Mutating a Minibinder Against an Azospirillum Ribbon-Helix-Helix Protein

The target, a ribbon-helix-helix domain-containing protein from Azospirillum lipoferum (possibly one domain of it): MKSSIVPVLCPAHQRLHHRVVIAGRHTGMALEAAFWRALRDIAVREGTTVDALCTDINRRRGSAPLPTSVRVFVVSYYRQATPALQTNSASDSASLSQDLLKEALEAMIQPDTPISGKHH

The starting binder, 64 residues in three helices: SEEEVVEALRRILSEDAESDEEAKEFAREFKEEVVEALRKAGKEDLAEKVEKLFEKVIELLESQ

Predicted structure:
């Protein structure tokens, strides 16, 4: 209730500090208004919450910082969720939004080298 | 299509900006960070596509 959505009249580059709930814990994160708005829009489109998105992103970020991982997620989502998937030849029909979300989240992951490659 | 992606990104990156230069500077910073992160993850093809998307976003911002 007190953690309202990003104010409408806030420049895209304006850094805003919000608390998100990640796995049941309040986590403070500073992101530009553009990314808070994008997370909100994606959450609405996918029928989920910003907290749930950030939880999924955090789980998959590996060694990358969370804010960086959010930014990668946002770009990956819009690139994959937009018009190429609205055509009649969409690759996955009924589960597109779920697969798109999963693939956008996986774009941030380095499964071969979870830490700068020093462990392999 | 790609045009719809470009427009979505342009809107996100330029919303409530005080000037076109402000929005362009932010778009460049965002591009560099995301492209670098994708290349470090070994996602070179995606990094290139993202870079081209941002170039188009910046072009749209310059046309104002």
């Amino acid at each position: 209730m007190k953690s309202s959505i990003v104010p409408v009249l806030c420049p895209a580059h304006q850094r805003l500090h919000h608390r998100v709930v990640i796995a049941g814990r309040h986590t403070g994160m500073a992101l530009e208004a553009a990314f808070w708005r994008a997370l909100r829009d994606i959450a609405v489109r996918e029928g989920t919450t910003v907290d749930a998105l950030c939880t999924d992103i955090n789980r998959r970020r590996g060694s990358a910082p969370l804010p960086t991982s959010v930014r990668v997620f946002v770009v990956s989502y819009y690139r994959q969720a937009t018009p190429a998937l609205q055509t009649n030849s969409a690759s996955d029909s009924a589960s597109l939004s779920q697969d798109l979300l999963k693939e956008a989240l996986e774009a941030m992951i380095q499964p071969d080298t979870p830490i700068s490659g020093k462990h392999h | 299509s790609e045009e719809e992606v470009v427009e979505a990104l342009r809107r996100i990156l330029s919303e409530d900006a005080e000037s076109d230069e402000e929005a362009k500077e932010f778009a460049r910073e965002f591009k560099e960070e995301v492209v670098e992160a994708l290349r470090k993850a070994g996602k070179e093809d995606l990094a290139e596509k993202v870079e081209k998307l941002f170039e188009k976003v910046i072009e749209l911002l310059e046309s104002q």

The site on the target includes a loop from Leu9 to His13, a helix bearing Ala34, Phe35 and Arg37, a longer helical stretch from Thr68 to Gln86, and residues Glu106 to Pro111. All structures here, and all judgments that binding rises, falls or holds, come from computation rather than measurement. Each design mutates the incumbent, the best binder so far, and is compared with it.

1. With L9Y and E22Q, the binder is predicted to hold the target far more loosely. In the incumbent, Leu9 of helix 1 grazes the target's Tyr78, and Glu22 of helix 2 hydrogen-bonds to the target's His13. The variant has no reliable bound structure. A bulky ring may not fit at position 9, but the two mutations cannot be separated, and neither is kept.

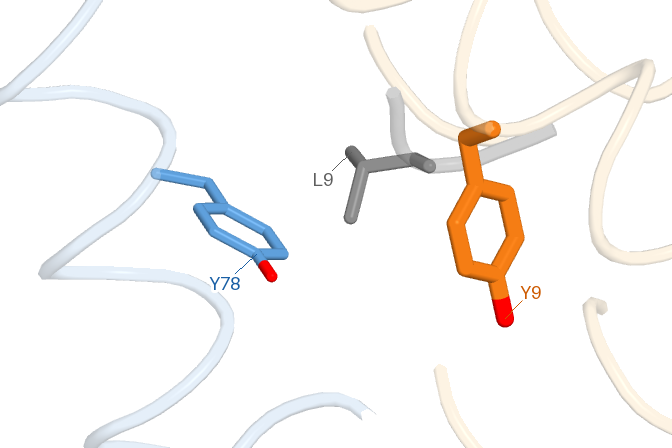
L9Y near target Tyr78, with the variant laid onto the incumbent's pose; in close-ups the old side chain is gray, the new one orange and target residues blue. Only one of the repeated predictions is pictured each time, with dashes for its possible hydrogen bonds; the text goes by what most predictions agree on, which may be fewer bonds.

2. Compared with the incumbent, the design carrying E33D and A37V shows a large predicted loss of affinity. The binder's Glu33 had formed a hydrogen bond with target Thr68 and a salt bridge with target Arg71, while its Ala37 lay lightly against target Thr68 and Val72. No convincing complex emerges. Aspartate may be too short to reach these partners, or branched valine may sit poorly in helix 2. Both are discarded.

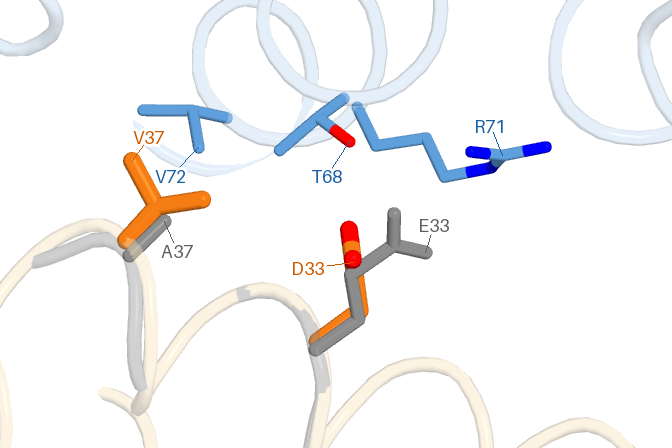
E33D and A37V, laid onto the incumbent's pose, with target Thr68, Arg71 and Val72.

3. I12L and K49E are expected to strengthen the complex. The binder's Leu12 rests on target Ala34 and Tyr78, as isoleucine did. In helix 3, Lys49 had placed a positive charge beside the target's Arg79, and Glu49 turns that pairing into a salt bridge. Replacing repulsion with attraction is a plausible source of the gain, although other contacts also shift, with the binder's Leu9 settling against target Tyr78. Both mutations enter the incumbent.

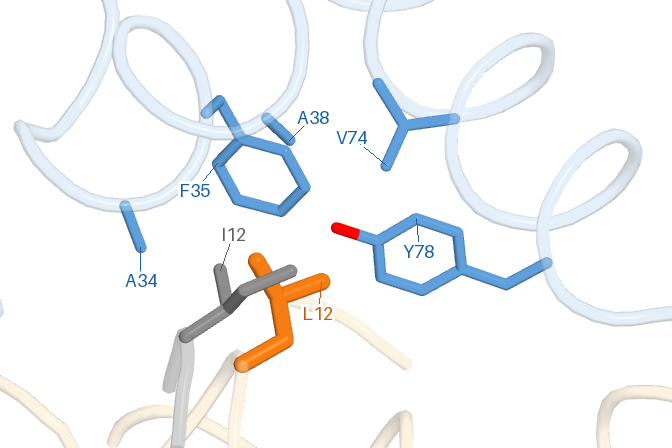
I12L with target Ala34, Phe35, Ala38, Val74 and Tyr78.

4. L46R with L53V is a large predicted regression from the incumbent. Both binder leucines had lain along the target's Arg79, whose long stem offers a nonpolar surface. Arg46 only brushes target Gln80 and Ala107, and the shorter Val53 makes no lasting contact. The design probably suffers from uncovering Arg79 and bringing a like charge into its neighborhood. The leucines stay.

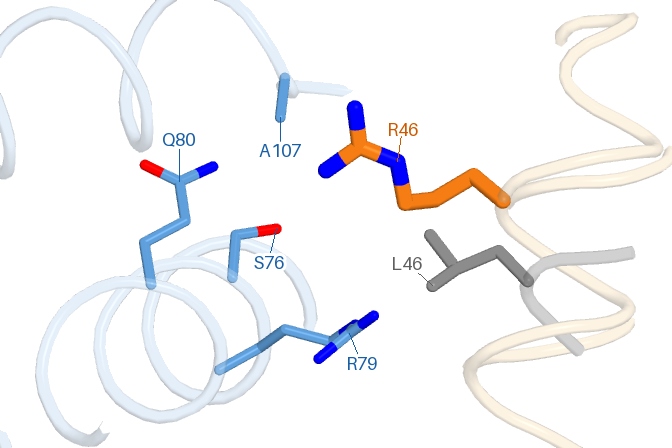
L46R with target Ser76, Arg79, Gln80 and Ala107.

5. Under E15R and A37F, the modelled interface becomes stronger. Where alanine scarcely reached the target, the binder's Phe37 spreads over target Ala64, Thr68, Val72 and Met108. The binder's Arg15 gives up a salt bridge to target Arg37 and sets a like charge beside it, but still packs there and restores a backbone hydrogen bond to target Ala12. The new nonpolar contact may outweigh the poorer charge pairing, though neither mutation is tested alone. Both are carried forward.

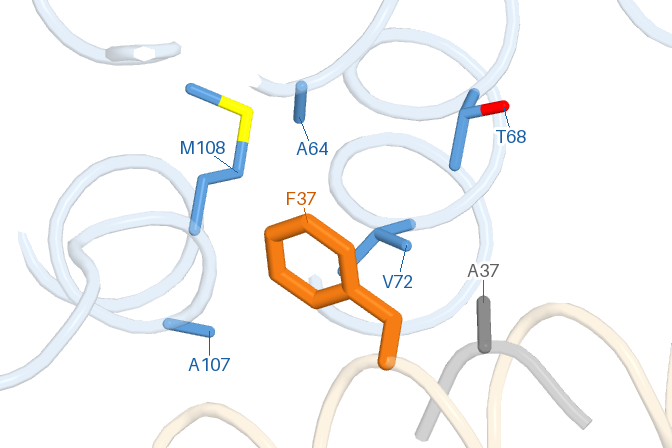
A37F with target Ala64, Thr68, Val72, Ala107 and Met108.

6. E4Y and L9R likely give much worse binding. The binder's Glu4 had only skimmed target Thr82, Pro83 and Gln86, whereas its Leu9 was packed against target Tyr78. The variant cannot be placed with confidence. As in design 1, a larger, more polar residue at position 9 accompanies the loss, which suggests a need for leucine's compact nonpolar shape without proving it. The incumbent stands.

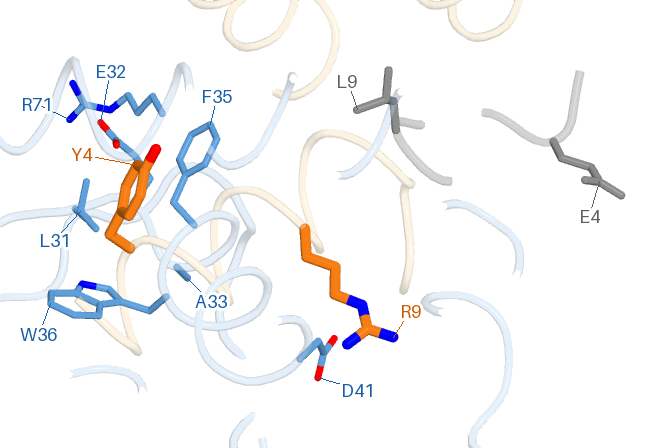
L9R and E4Y, laid onto the incumbent's pose, with target residues including Glu32, Phe35, Trp36 and Arg71.

7. With K43V and E49Q, the binder is predicted to grip the target much more weakly. Lys43, in a binder loop, had hydrogen-bonded to the backbone of target Glu106 and leaned on target Ala107, while the binder's Glu49 paired with target Arg79. No dependable pose is found. Valine's side chain cannot donate a hydrogen bond and glutamine cannot form a salt bridge, so either change could contribute. Neither is retained.

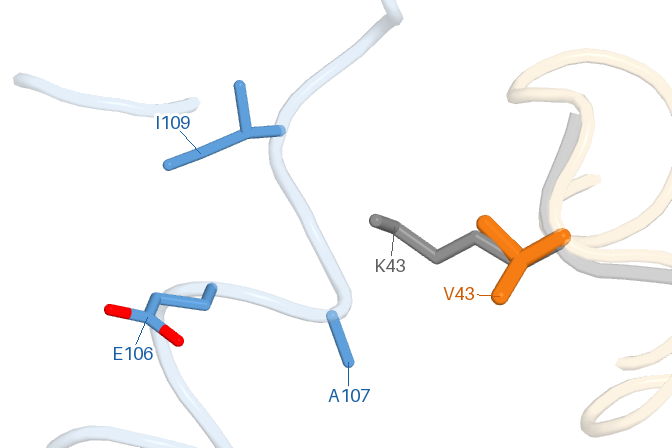
K43V, laid onto the incumbent's pose, with target Glu106, Ala107 and Ile109.

8. Relative to the incumbent, the design carrying D16H and F37Y shows essentially no change in computed affinity. The binder's His16 stays against target Leu9 and Cys10, but trades aspartate's salt bridge to target Arg37 and hydrogen bond to the Cys10 backbone for a bond to the backbone of target Val8. The binder's Tyr37 covers the same patch as phenylalanine and adds a hydrogen bond to the backbone of target Met108. Both may be tolerated, or their effects may cancel. The incumbent is unchanged.

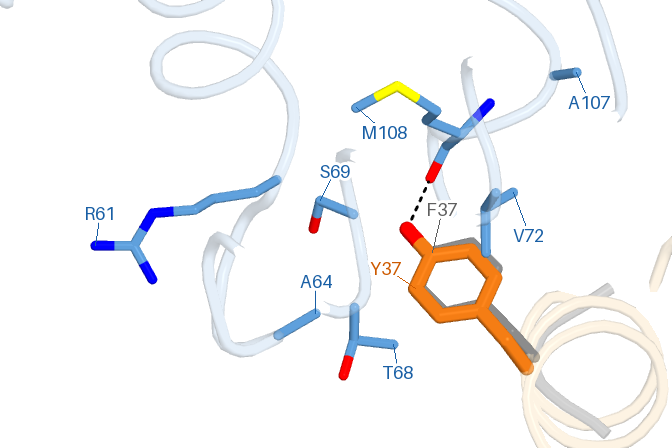
F37Y with target residues including Ala64, Thr68, Val72 and Met108.

9. E4R and L38F are expected to tighten the complex. The binder's Arg4 packs against target Thr82, which glutamate had hardly reached, and its Phe38 takes over leucine's contact with target Val72. Nearby, the binder's Val5 also meets Thr82, and its Lys43 gains a hydrogen bond to the backbone of target Ala107, though some packing is lost elsewhere. Larger side chains may fill these parts of the interface better. Both mutations join the incumbent.

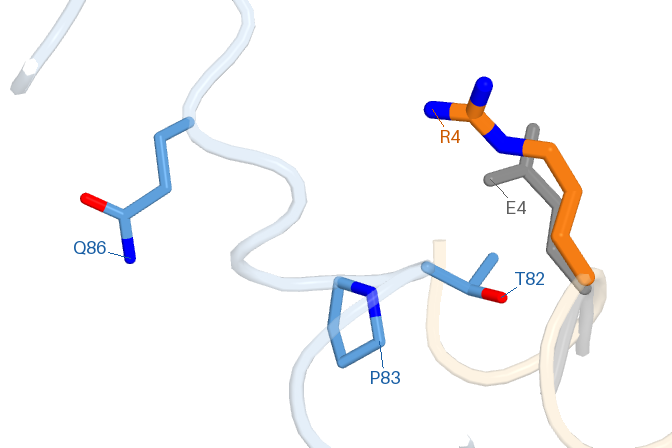
E4R with target Thr82, Pro83 and Gln86.

10. L13F with V50T is a predicted step down from the incumbent. The binder's Phe13 makes only glancing contact with target Ala12 and Phe35, little more than leucine did. Its Val50 had packed against target Val75, and Thr50 does not hold that contact, while its Leu46 slips off target Arg79 as Leu53 returns there. Threonine has valine's shape, so its hydroxyl may be what suits this nonpolar spot poorly. The pair is dropped.

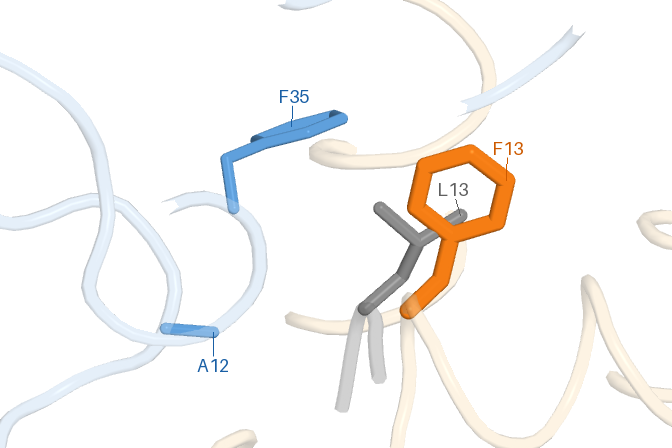
L13F with target Ala12 and Phe35.

11. Under R15M and E44V, the modelled interface becomes much weaker. The binder's Met15 lies against target Ala34 and Arg37 and removes the like-charge pairing, but the backbone hydrogen bond to target Ala12 disappears. The binder's Leu9, Leu12 and Asp16 also lose some packing. Position 44 has no stable target contact with either residue. The loop around position 15 may be disturbed, but the contacts do not fully explain so large a loss. Neither mutation is kept.

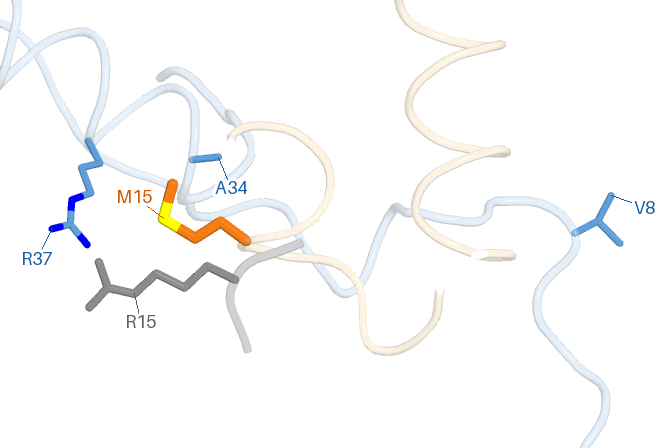
R15M with target Val8, Ala34 and Arg37.

12. F30I and A41S likely give better binding. The binder's Phe30 had touched target Phe35, Arg71 and Val75, whereas Ile30 keeps only Phe35. Its Ser41 merely grazes target Gln110 and Pro111, where alanine had packed on Gln110. Elsewhere, the binder's Leu53 regains target Arg79. Both mutated positions lose contact, so the contacts offer no clear explanation; a smaller residue at position 30 might let the helices seat more comfortably. This design becomes the incumbent.

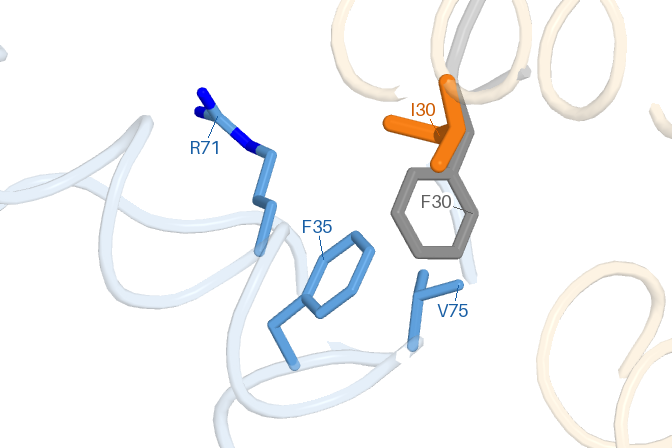
F30I with target Phe35, Arg71 and Val75.

13. With A17L and V34E, the binder is predicted to attach far more loosely. The binder's Val34 had nestled against target Val72 and Val75, and its Ala17 had just reached target Pro11. Neither replacement keeps a contact. The pose shifts, pulling the binder's Glu22 from target His13 and its Val50 from target Val75. The cost of burying a carboxylate against valines is a likely cause. The incumbent remains.

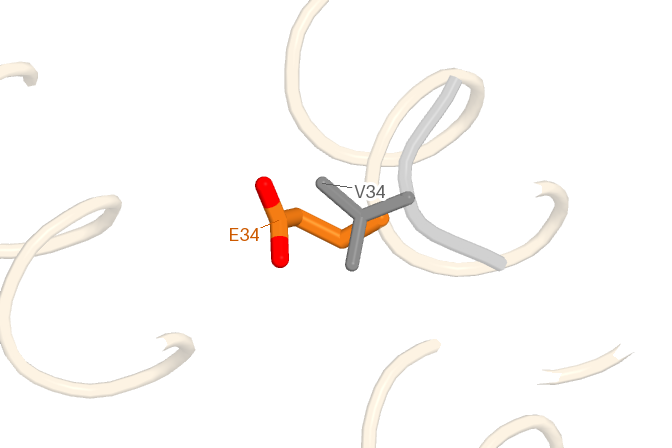
V34E, with the old binder laid onto the new pose and no target residue close enough to be drawn.

14. Against the incumbent, the design carrying F26T and F38L shows a steep predicted loss of affinity. The binder's Phe26 had filled a hollow lined by target Ala12, His13, Glu32, Ala34 and Phe35; Thr26 only brushes His13 and Glu32. The binder's Leu38 likewise loosens the packing on target Val72 and Ala107. Since earlier incumbents managed with Leu38, the missing ring at position 26 is the stronger suspect. Both phenylalanines stay.

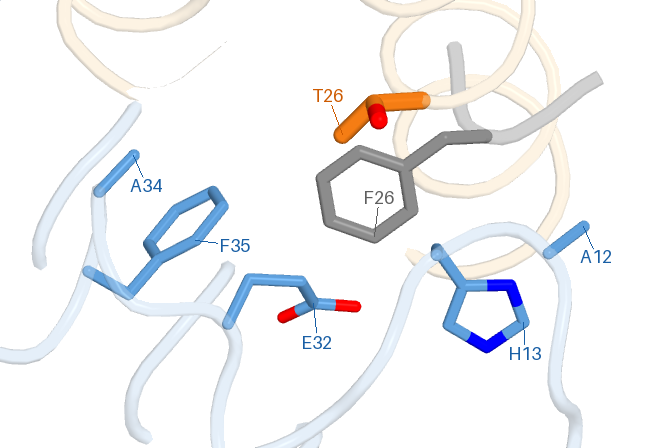
F26T with target Ala12, His13, Glu32, Ala34 and Phe35.

15. L13E and A17V are expected to weaken the complex greatly. The binder's Leu13 and Ala17 had only slight contact with target Ala12 and Pro11, respectively, yet the variant yields no trustworthy pose. Lost contacts hardly account for this. These residues may instead shape the end of helix 1 and the following loop, an idea consistent with designs 10 and 13. Both mutations are set aside.

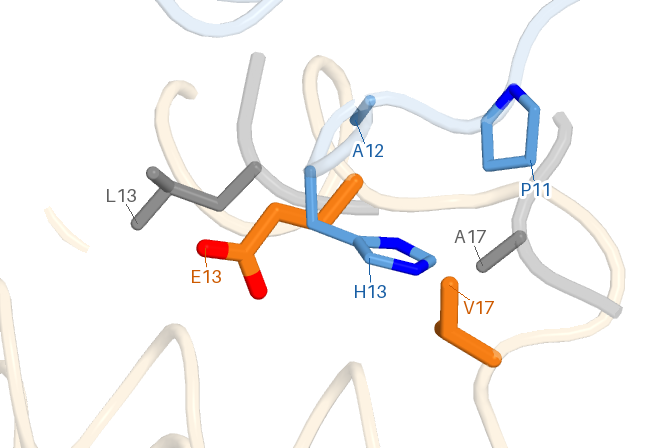
L13E and A17V with target Pro11, Ala12 and His13.

16. D16I with K43Y is a major predicted setback relative to the incumbent. The binder's Asp16 had packed on target Leu9 and Cys10 and formed a salt bridge with target Arg37. Its Lys43 had hydrogen-bonded to the backbone of target Glu106, Ala107 and Ile109. The variant has no credible bound arrangement. Design 8 fared well enough without that salt bridge, so the trouble may be a branched, nonpolar residue at position 16, or the loss of lysine's amine, as in design 7. Neither mutation is adopted.

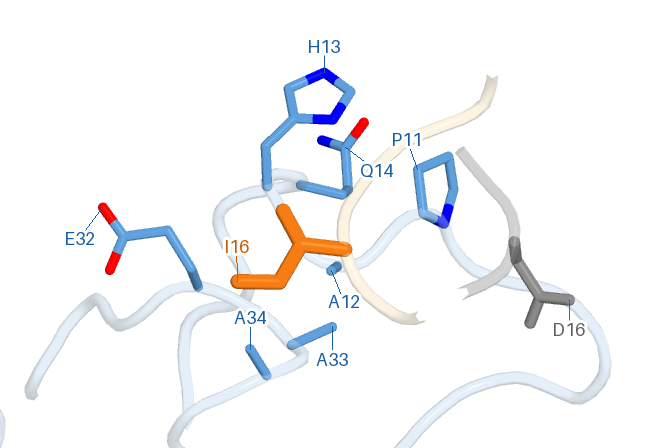
D16I, laid onto the incumbent's pose, with target residues including Pro11, Ala12, His13 and Ala34.

17. Under L12M and E22A, the modelled interface is neither appreciably stronger nor weaker. The binder's Met12 keeps target Tyr78 and exchanges target Ala34 and Ala38 for Phe35 and Val74. Its Ala22 cannot hydrogen-bond to target His13, but its Glu18 takes up that role, perhaps compensating. Glu22 thus appears dispensable here, which points more suspicion at L9Y in design 1. The incumbent is retained.

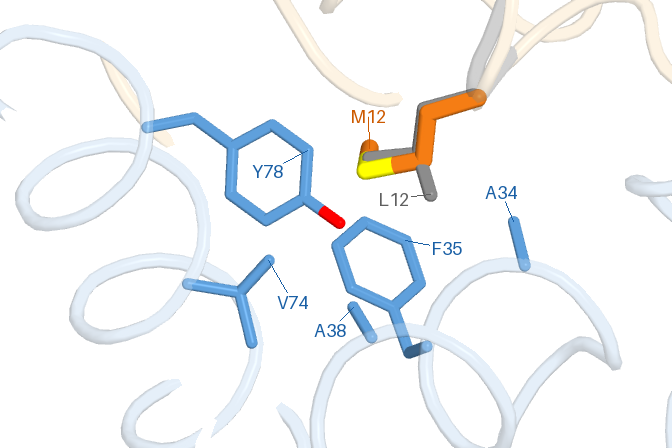
L12M with target Ala34, Phe35, Ala38, Val74 and Tyr78.

18. F26Y and L46F likely leave binding about the same. The binder's Tyr26 remains against target Ala12, His13 and Glu32 and adds a hydrogen bond to Glu32, but loses target Ala34 and Phe35; the binder's Leu13 now packs on Phe35. Its Phe46 keeps target Arg79 and extends to target Ala107. Each position retains a large ring or nonpolar side chain, which may explain the tolerance. Neither mutation is carried forward.

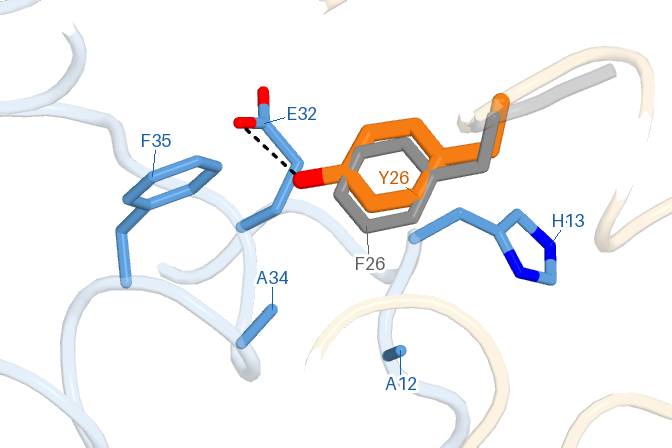
F26Y with target Ala12, His13, Glu32, Ala34 and Phe35.

The best binder overall is design 12, which carries E4R, I12L, E15R, F30I, A37F, L38F, A41S and K49E. Its interface is modelled with confidence, and it is predicted to bind far better than the starting binder.

Its sequence: SEERVVEALRRLLSRDAESDEEAKEFAREIKEEVVEFFRKSGKEDLAEEVEKLFEKVIELLESQ

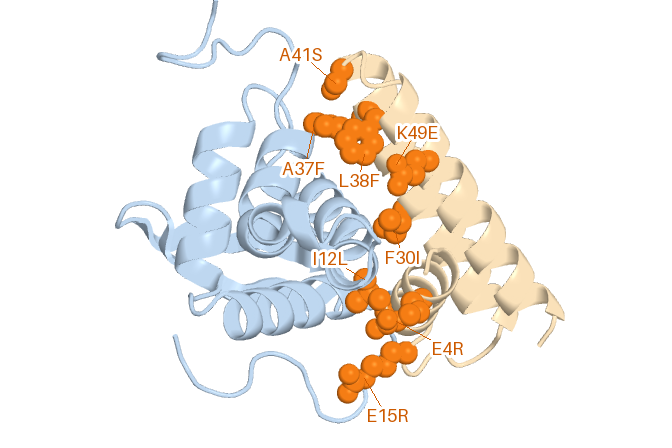
The final complex, with the target pale blue, the binder pale orange and the side chains that differ from the start as orange spheres.

Because the mutations come in pairs, what this target wants at any one position is an inference. The predictions favor a nonpolar center, with binder Val34 and Val50 against target Val72 and Val75, and binder Leu9 and a leucine or methionine at position 12 against target Tyr78. They favor aromatic rings at binder position 26, beside target His13 and Glu32, and at positions 37 and 38, over target Val72 and the Ala107 to Met108 segment. Bulk is not favored everywhere, since isoleucine serves at position 30.

Around this center, the predictions favor flanking the target's Arg79 with large nonpolar residues at binder positions 46 and 53 and a glutamate at 49. They also favor keeping binder Glu33 opposite target Thr68 and Arg71, Lys43 against the target backbone near Glu106, Arg4 on target Thr82, and Arg15 followed by aspartate or histidine beside the target's Leu9 to Ala12 loop. The changes to avoid are polar or charged residues facing the target's valines, added positive charge near its Arg79, a small residue at binder position 26, and replacement of binder Leu9, Leu13, Ala17 or Lys43, since every design that alters one of these is predicted to bind less well.